Notes on a minibinder for a DUF1684 domain-containing protein

The target is a DUF1684 domain-containing protein from an Acidobacteriota bacterium.

Target sequence: MDLFLAEGTDSPVPLDRRSWMLPVRYYEPDLAYRVPAYLSVADDQPVFEVPTSTGERRPMQRVGTLEFTLHGESHSLAALVDLTARDELRLFIPFRDETSGEETYAAGRYLDLDRTPTGIYNLDFNRAYHPTCYYDESFDCPFPPPENRLPTPIRAGEKLPPVEEQRFPVGGLPAAAADPDADGG

Starting binder, 69 residues: SREENEAFARSLLPMLMPLVARGMARHVAAILEEFQREDREAEARGEPLLFGSPESQRELRELQEAVAR

Modelled complex:
């Protein structure tokens, strides 16, 4: 039996059970999903606790709102700073969209942005990636805040493998997402 | 790349115009000066410019005129 134990120091899931999830699947790169965004820095930048995939809470600071246009429609995303991250100045943009739970991970995807002197950012959804907890549920990953759900499908960046390539279902919500608010429906 | 720069500039310049209408002309001017400074540096290094196309130059001039009003 070639079963690797899940209780190893690095990963609780055997590597051969995850090999079919690689290589990472992407939508075809599309320049229409690489847009400038203006950061409207908020006067009040509260720290709040973001729930995570393992049932923990993570302190985030809401810096402001990224304003941008996709396909002629205005959108916005809250820009956060993860106060537990090594680079606390880097902007963290967790989001969900109309692909979440269908073509992409139900718990959303991430973008990271380096601060700019202009307040203009290269918001490139082709770089959107699945949180590590998609690959390995032992990782603690923050959930996107409710305001960071885009009402349009973002068909750029990382996506789920086609269903026919999935050896078991993937991309569903972690159990922790169902606990605090989903228990009553 | 030159294609990526052209696409970004084509989106950037129309995005900045509403900010002028919101009373942020000085802020937009500062943004444009910073990007134009970066283009002068890129030109010195022989790298593709952000505002390297005739279309981007026309839109830049229109935005600069709006800022000046």
């Amino acid at each position: 039996m070639d079963l690797f134990l899940a209780e190893g120091t690095d990963s609780p899931v055997p590597l051969d059970r995850r090999s079919w999830m690689l290589p990472v699947r992407y939508y075809e790169p599309d320049l229409a999903y690489r847009v400038p965004a203006y950061l409207s820095v908020a006067d009040d930048q509260p720290v709040f606790e973001v729930p995570t995939s393992t049932g923990e809470r993570r302190p985030m600071q809401r810096v402001g709102t990224l304003e941008f246009t996709l396909h002629g429609e205005s959108h916005s995303l809250a820009a956060l700073v993860d106060l537990t991250a090594r680079d606390e100045l880097r902007l963290f943009i967790p989001f969900r969209d109309e692909t979440s739970g269908e073509e992409t991970y139900a718990a959303g995807r991430y973008l990271d942005l380096d601060r700019t002197p202009t307040g203009i950012y290269n918001l490139d959804f082709n770089r959107a990636y699945h949180p590590t907890c998609y690959y390995d549920e032992s990782f603690d990953c923050p959930f996107p805040p409710p305001e960071n759900r885009l009402p349009t499908p973002i068909r750029a960046g990382e996506k789920l493998p086609p269903v026919e390539e999935q050896r078991f279902p993937v991309g569903g919500l972690p159990a922790a997402a169902a606990d605090p608010d989903a228990d009553g429906g | 790349s030159r294609e990526e720069n052209e696409a970004f500039a084509r989106s950037l310049l129309p995005m900045l115009m509403p900010l002028v209408a919101r009373g942020m002309a000085r802020h937009v001017a500062a943004i444009l000066e910073e990007f134009q400074r970066e283009d002068r540096e890129a030109e010195a290094r022989g790298e593709p410019l952000l505002f390297g196309s005739p279309e981007s130059q026309r839109e830049l001039r229109e935005l600069q005129e709006a800022v000046a009003r």

Every structure here is computed, and every change in binding is a structure prediction model's judgment of the interface, not a measurement; whether any of these designs really binds is unknown.

The first variant carries His27→Arg/Glu34→His, both on the binder's second helix. His27 rests against the target's Tyr38, and Glu34 lies against Pro117 and Thr118. Predicted binding is stronger, so both edits are carried forward. Arg27 still touches Tyr38 and now hydrogen-bonds to it, while His34 keeps only Thr118; Ile31 and Phe35 of the binder lose their contacts with Thr118. Arginine can offer a tyrosine both surface contact and a hydrogen bond, which may help, but the two edits are not separated here.

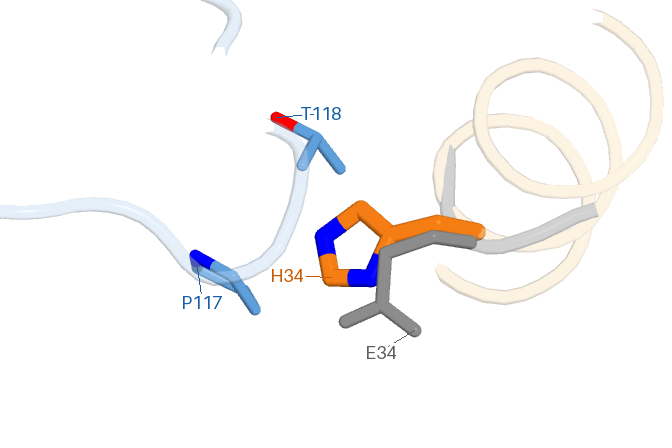
Close-up of Glu34→His beside target residues Pro117 and Thr118, with the old side chain gray, the new one orange and the target's residues blue. Throughout, dashed lines are the polar contacts of just the one model drawn; the discussion ignores those that don't recur across predictions.

The next variant, Leu16→Phe/Arg22→Gly, changes the first helix. Leu16 makes only slight contact with the target's Ile120, whereas Arg22 forms a salt bridge with the target's Glu67. Computed binding goes down sharply, and the best design so far stays as it was. The model no longer places the binder with any certainty, so there are no new contacts to read. Glycine has no side chain to pair with Glu67, a likely part of the trouble, though Phe16 may share the blame.

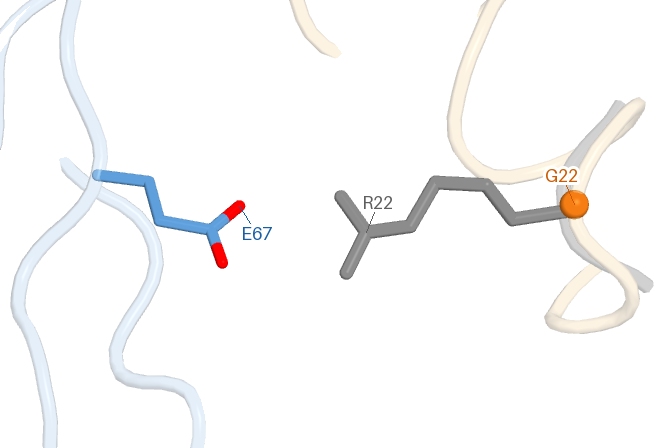
Close-up of Arg22→Gly near target residue Glu67, with the variant laid onto the earlier design's pose.

Arg27→Glu revisits the second helix, where Arg27 touches Tyr38 of the target and hydrogen-bonds to it. Predicted binding is essentially unchanged, and Arg27 stays. Glu27 has no lasting contact with the target. The loss of Arg27's contacts at so little cost suggests that they contribute little on their own.

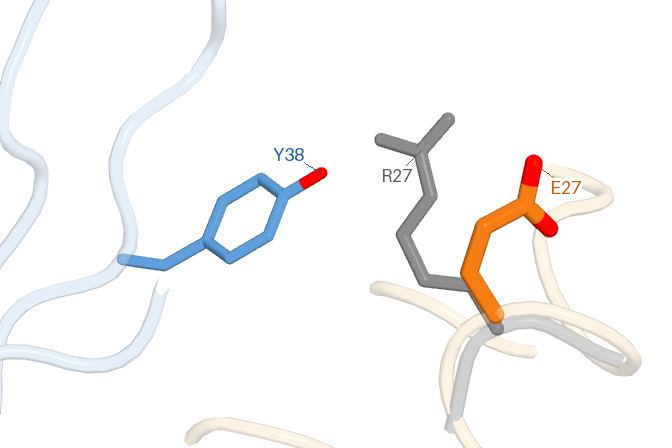
Close-up of Arg27→Glu beside target residue Tyr38.

Glu4→Met/Ala7→Gly comes near the start of the first helix. Glu4 lies against the target's Leu31 and its backbone hydrogen-bonds to Arg34; Ala7 just grazes Leu31. The pair is expected to hurt, and neither edit is kept. Met4 has only a faint contact with Ile120, and Gly7 has none that lasts. Elsewhere the binder gains a salt bridge from Glu3 to Arg127 and contacts from Phe8 to Tyr121 and Phe35 to Thr118, but these do not make up the difference. Glycine is also a flexible residue that tends to loosen a helix, so either edit could be responsible.

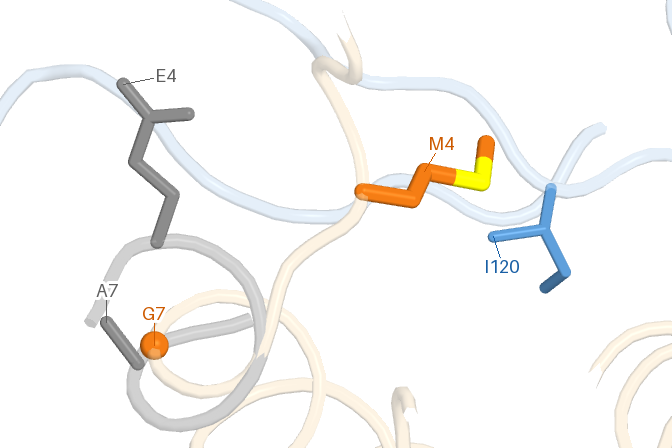
Close-up of Glu4→Met/Ala7→Gly near target residue Ile120, with the old binder laid onto the new pose.

In Phe8→Ile/Arg22→Met, both edits fall on the first helix. Phe8 sits against the target's Pro36 and Asn122, and Arg22 holds its salt bridge with Glu67. Predicted binding is much weaker, and the best design so far is unchanged. The binder's position becomes uncertain, which leaves no contacts to compare. Methionine is uncharged and cannot replace the salt bridge, while isoleucine lacks the flat ring of phenylalanine; the variant does not say which loss matters more.

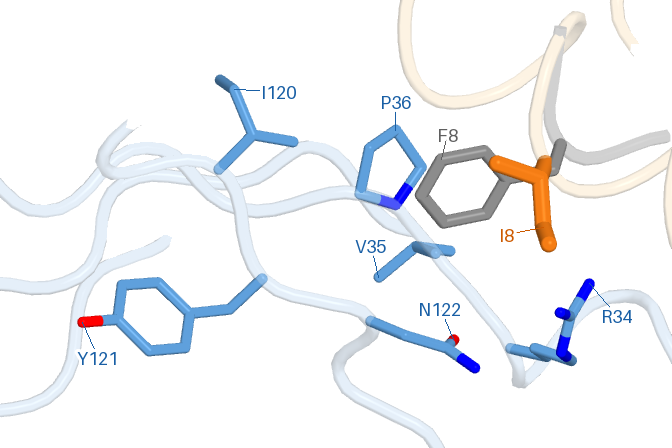
Close-up of Phe8→Ile among target residues Arg34, Val35, Pro36, Ile120, Tyr121 and Asn122, with the variant laid onto the earlier design's pose.

Phe8→Leu/Ile31→Leu touches both helices. Phe8 covers Pro36 and Asn122, and Ile31, on the second helix, sits against Ile120. Computed binding falls by a large margin, so neither leucine is adopted. Again the model settles on no dependable placement. Arg22 is intact this time, so its loss cannot be the cause. Leucine at position 8 gives up an aromatic ring, and at position 31 it changes the shape of the side chain; either may matter.

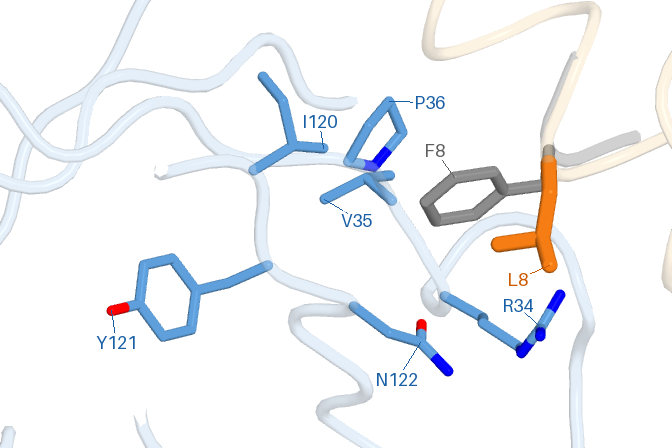
Close-up of Phe8→Leu among target residues Arg34, Val35, Pro36, Ile120, Tyr121 and Asn122, with the variant laid onto the earlier design's pose.

Phe8→Val/Arg22→Phe again pairs the residue over Pro36 and Asn122 with the one bridging to Glu67. The outcome is much weaker predicted binding, and both original residues remain. The pose is once more unreliable. Valine is far smaller than phenylalanine, and Phe22 carries no charge to answer Glu67, so both changes plausibly contribute.

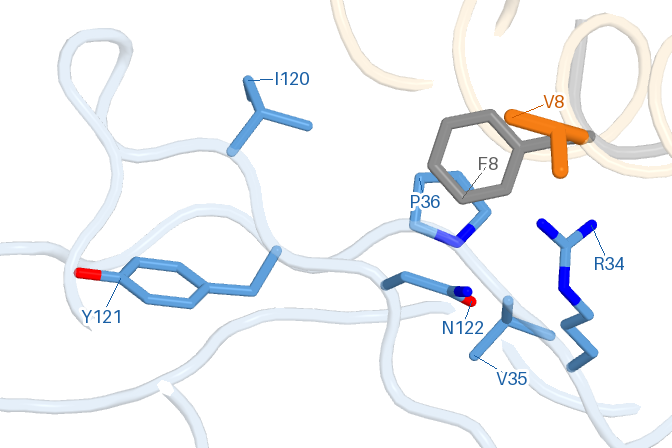
Close-up of Phe8→Val among target residues Arg34, Val35, Pro36, Ile120, Tyr121 and Asn122, with the variant laid onto the earlier design's pose.

Arg27→Tyr is a single edit at the position that touches and hydrogen-bonds to Tyr38. It is expected to hurt, and Arg27 stays. Tyr27 still meets Tyr38, and its side chain hydrogen-bonds to the backbone of Glu67. These contacts look respectable and do not explain the result. The binder does settle in a different pose, so the cost may lie in that shift.

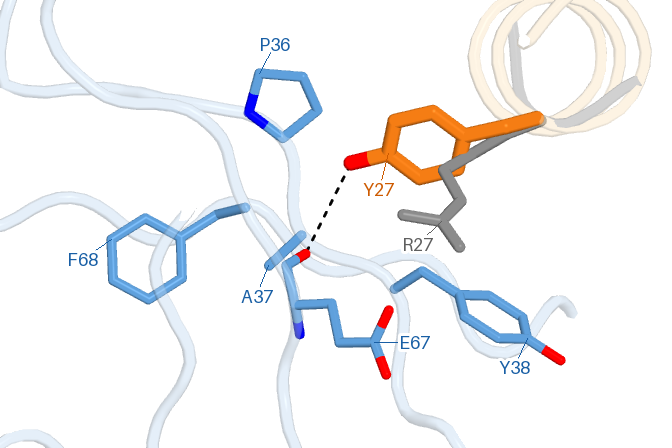
Close-up of Arg27→Tyr near target residues Pro36, Ala37, Tyr38, Glu67 and Phe68, with the old binder laid onto the new pose.

Leu12→Phe/Arg22→Thr alters two more first-helix contacts: Leu12 lies against Pro36 and Ile120, and Arg22 pairs with Glu67. Computed binding goes down heavily, and the best design so far stands. No trustworthy pose emerges. Threonine is short and uncharged, so the salt bridge cannot form; whether the bulkier Phe12 also does harm remains open.

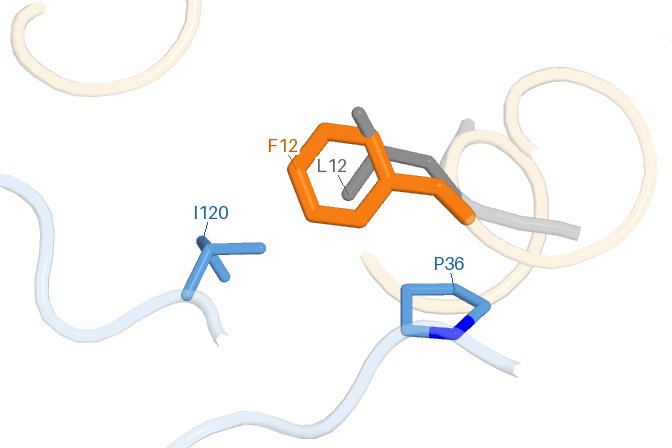
Close-up of Leu12→Phe near target residues Pro36 and Ile120, with the variant laid onto the earlier design's pose.

Glu3→Met/Ile31→Trp joins an edit at the start of the first helix, where Glu3 only skims Leu31, to one on the second, where Ile31 sits against Ile120. Predicted binding is much weaker, and neither edit is kept. Yet there are many new contacts. Met3 lies on Leu31; Trp31 covers Tyr38, Thr118 and Ile120 and hydrogen-bonds to the backbone of Thr118; Glu4 forms a salt bridge with Arg34. In exchange, Leu12 loses Ile120, Arg22 loses Glu67 and Met24 loses Tyr38. Tryptophan is much larger than isoleucine and may push neighboring contacts apart.

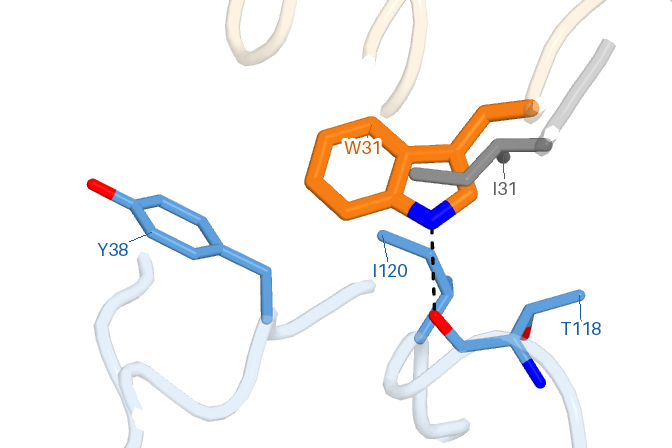
Close-up of Ile31→Trp beside target residues Tyr38, Thr118 and Ile120.

Arg22→Tyr changes only the residue that forms the salt bridge with Glu67. Computed binding drops by a large margin, and arginine stays. The model cannot place this binder reliably either. Tyrosine is normally uncharged and cannot make the salt bridge, which probably explains the loss. With no companion edit, this variant shows that a change at position 22 can be enough to undo the prediction.

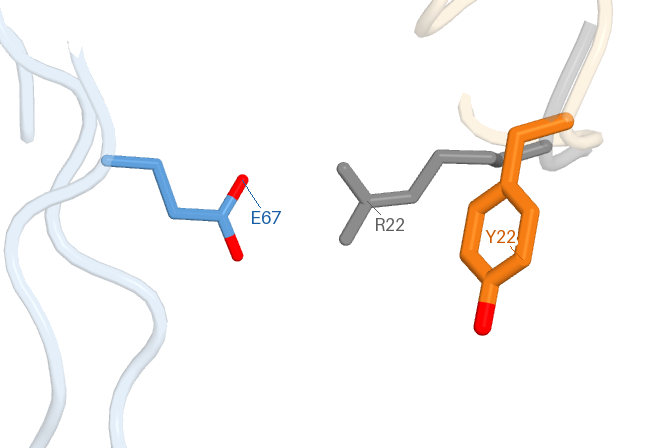
Close-up of Arg22→Tyr near target residue Glu67, with the variant laid onto the earlier design's pose.

Glu4→Val/Phe8→Tyr returns to the upper part of the first helix. Glu4 lies on Leu31 and hydrogen-bonds through its backbone to Arg34, while Phe8 covers Pro36 and Asn122. Predicted binding is weaker, and both edits are dropped. Tyr8 keeps both of its predecessor's contacts, but Val4 only brushes Arg34. The lost contacts are at position 4, where valine also removes a negative charge near Arg34, though a cost from Tyr8 cannot be excluded.

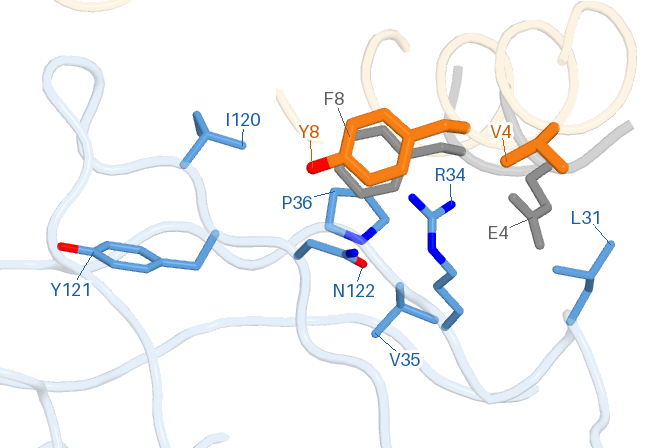
Close-up of Glu4→Val/Phe8→Tyr among target residues Leu31, Arg34, Val35, Pro36, Ile120, Tyr121 and Asn122.

Ser11→Val/Met15→Leu falls in the middle of the first helix. Ser11 touches Pro36, and Met15 spans Pro36, Ala37 and Tyr38. Predicted binding is stronger, so both edits join the best design so far. Val11 remains on Pro36; Leu15 keeps Pro36 and Ala37 but trades Tyr38 for Phe68, and Ala7 gains Leu31. Valine is more hydrophobic than serine, which should suit a proline surface, though the share owed to each edit is unknown.

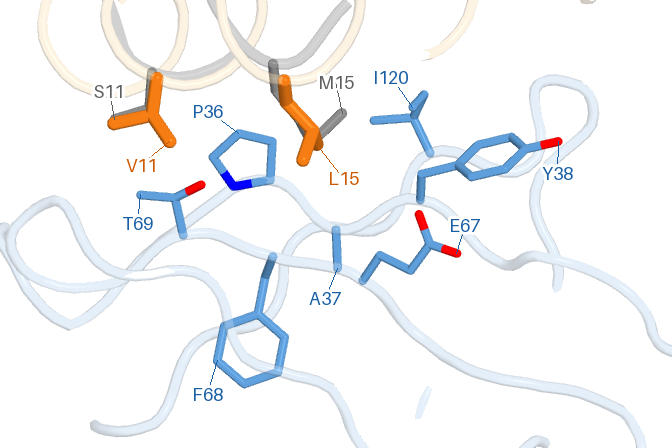
Close-up of Ser11→Val/Met15→Leu among target residues Pro36, Ala37, Tyr38, Glu67, Phe68, Thr69 and Ile120.

Leu15→Met/Leu19→Val works along the same face of the helix. Leu15 touches Pro36, Ala37 and Phe68; Leu19 touches Tyr38. The pair is expected to hurt, and both leucines stay. Met15 returns to Tyr38 and gives up Phe68, Val19 still meets Tyr38, and Arg27 gains contact there too. Valine is shorter than leucine and may fill the space less well, but the contacts alone do not settle the matter.

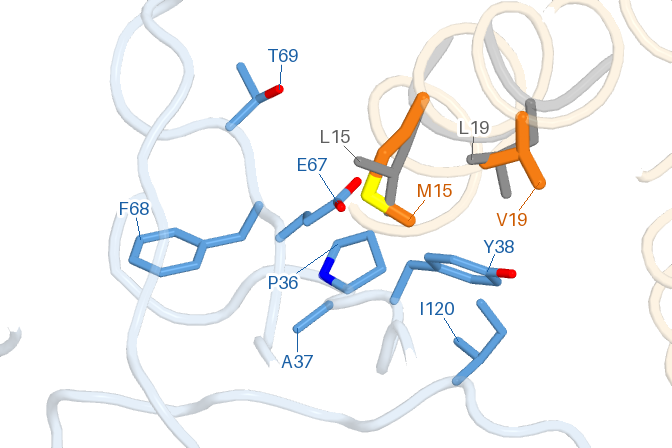
Close-up of Leu15→Met/Leu19→Val among target residues Pro36, Ala37, Tyr38, Glu67, Phe68, Thr69 and Ile120.

Leu16→Phe now appears alone, at the residue that just reaches Ile120. Computed binding goes down greatly, and Leu16 remains. The binder's placement is again uncertain. So slight a contact cannot account for so large a loss; the larger phenylalanine may simply not fit where leucine does.

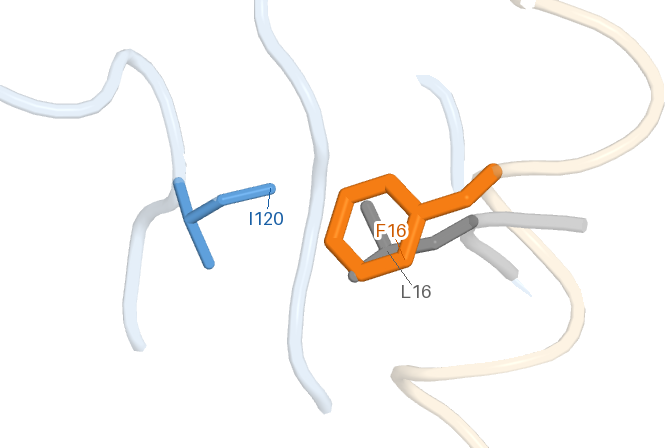
Close-up of Leu16→Phe near target residue Ile120.

Pro18→Arg alters a first-helix residue with no lasting contact with the target. Predicted binding is stronger, and Arg18 is carried forward. It hydrogen-bonds to Thr69, while Ala7 loses Leu31 and Leu15 loses Phe68. A long, polar side chain can reach a partner that proline could not engage, which probably outweighs those losses.

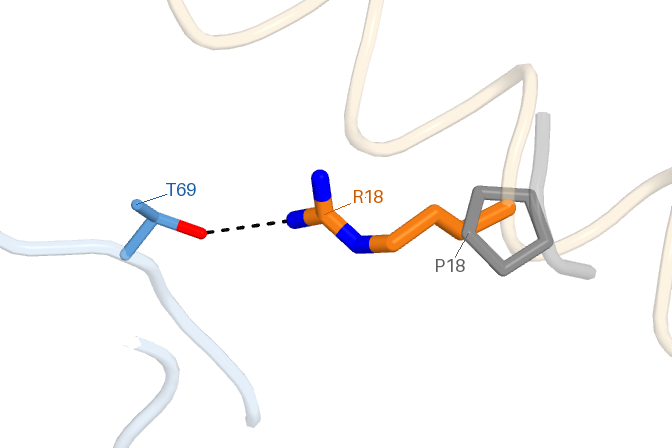
Close-up of Pro18→Arg near target residue Thr69.

Glu4→Met tests position 4 by itself; here Glu4 lies against Leu31. Predicted binding is weaker, and glutamate stays. Met4 touches both Leu31 and Arg34, so a count of neighbors does not explain the result. The loss of a negative charge close to Arg34 may.

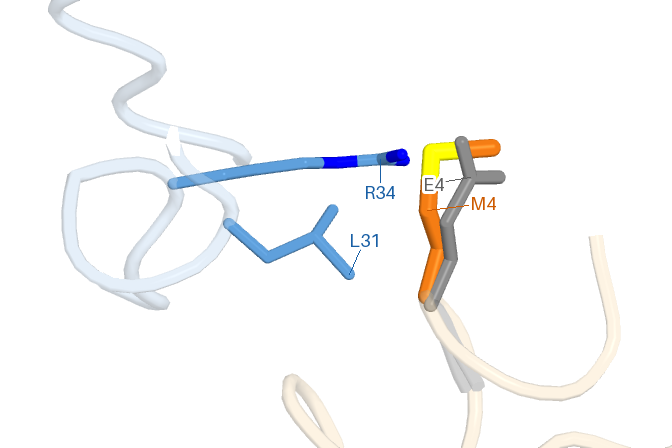
Close-up of Glu4→Met beside target residues Leu31 and Arg34.

The overall best is therefore the design carrying His27→Arg, Glu34→His, Ser11→Val, Met15→Leu and Pro18→Arg, with predicted binding much stronger than the starting binder's.

Final binder: SREENEAFARVLLPLLMRLVARGMARRVAAILEHFQREDREAEARGEPLLFGSPESQRELRELQEAVAR

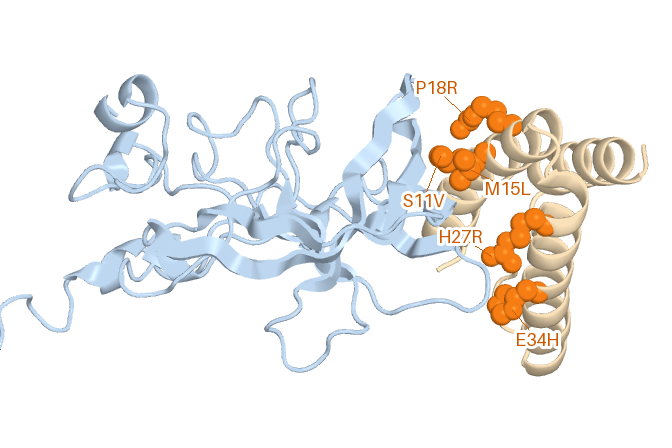
The whole final complex, with the target pale blue, the binder pale orange and the side chains that differ from the start shown as orange spheres.

What does this target want from a binder? The predictions favor a hydrophobic stripe along the first helix, laid over Pro36 and its neighbors. Phe8 is its aromatic member: Ile, Leu and Val all accompany large losses, and Tyr a smaller one, though always beside another edit. Val11 and Leu15 arrive together in a stronger design, Leu12 and Leu19 are best left alone on present evidence, and Leu16 should not become phenylalanine.

Around that stripe, charge and polarity matter. Position 22 needs a positive side chain for Glu67; Tyr alone is very costly there, and Gly, Met, Phe and Thr fail in pairs. Position 18 favors arginine, which reaches Thr69. Position 4 favors glutamate near Leu31 and Arg34, since Met alone weakens the prediction.

On the second helix, Ile31 suits the surface around Ile120 and Thr118; Leu and Trp both coincide with large losses, again in pairs. Position 27 is more forgiving, accepting Arg or Glu but not Tyr. His34 belongs to a stronger design, but its own share is untested. Above all, avoid giving up the charge at position 22 or forcing bulk into position 16, and do not judge an edit by its new contacts alone: Trp31 gains several while the interface around it comes apart.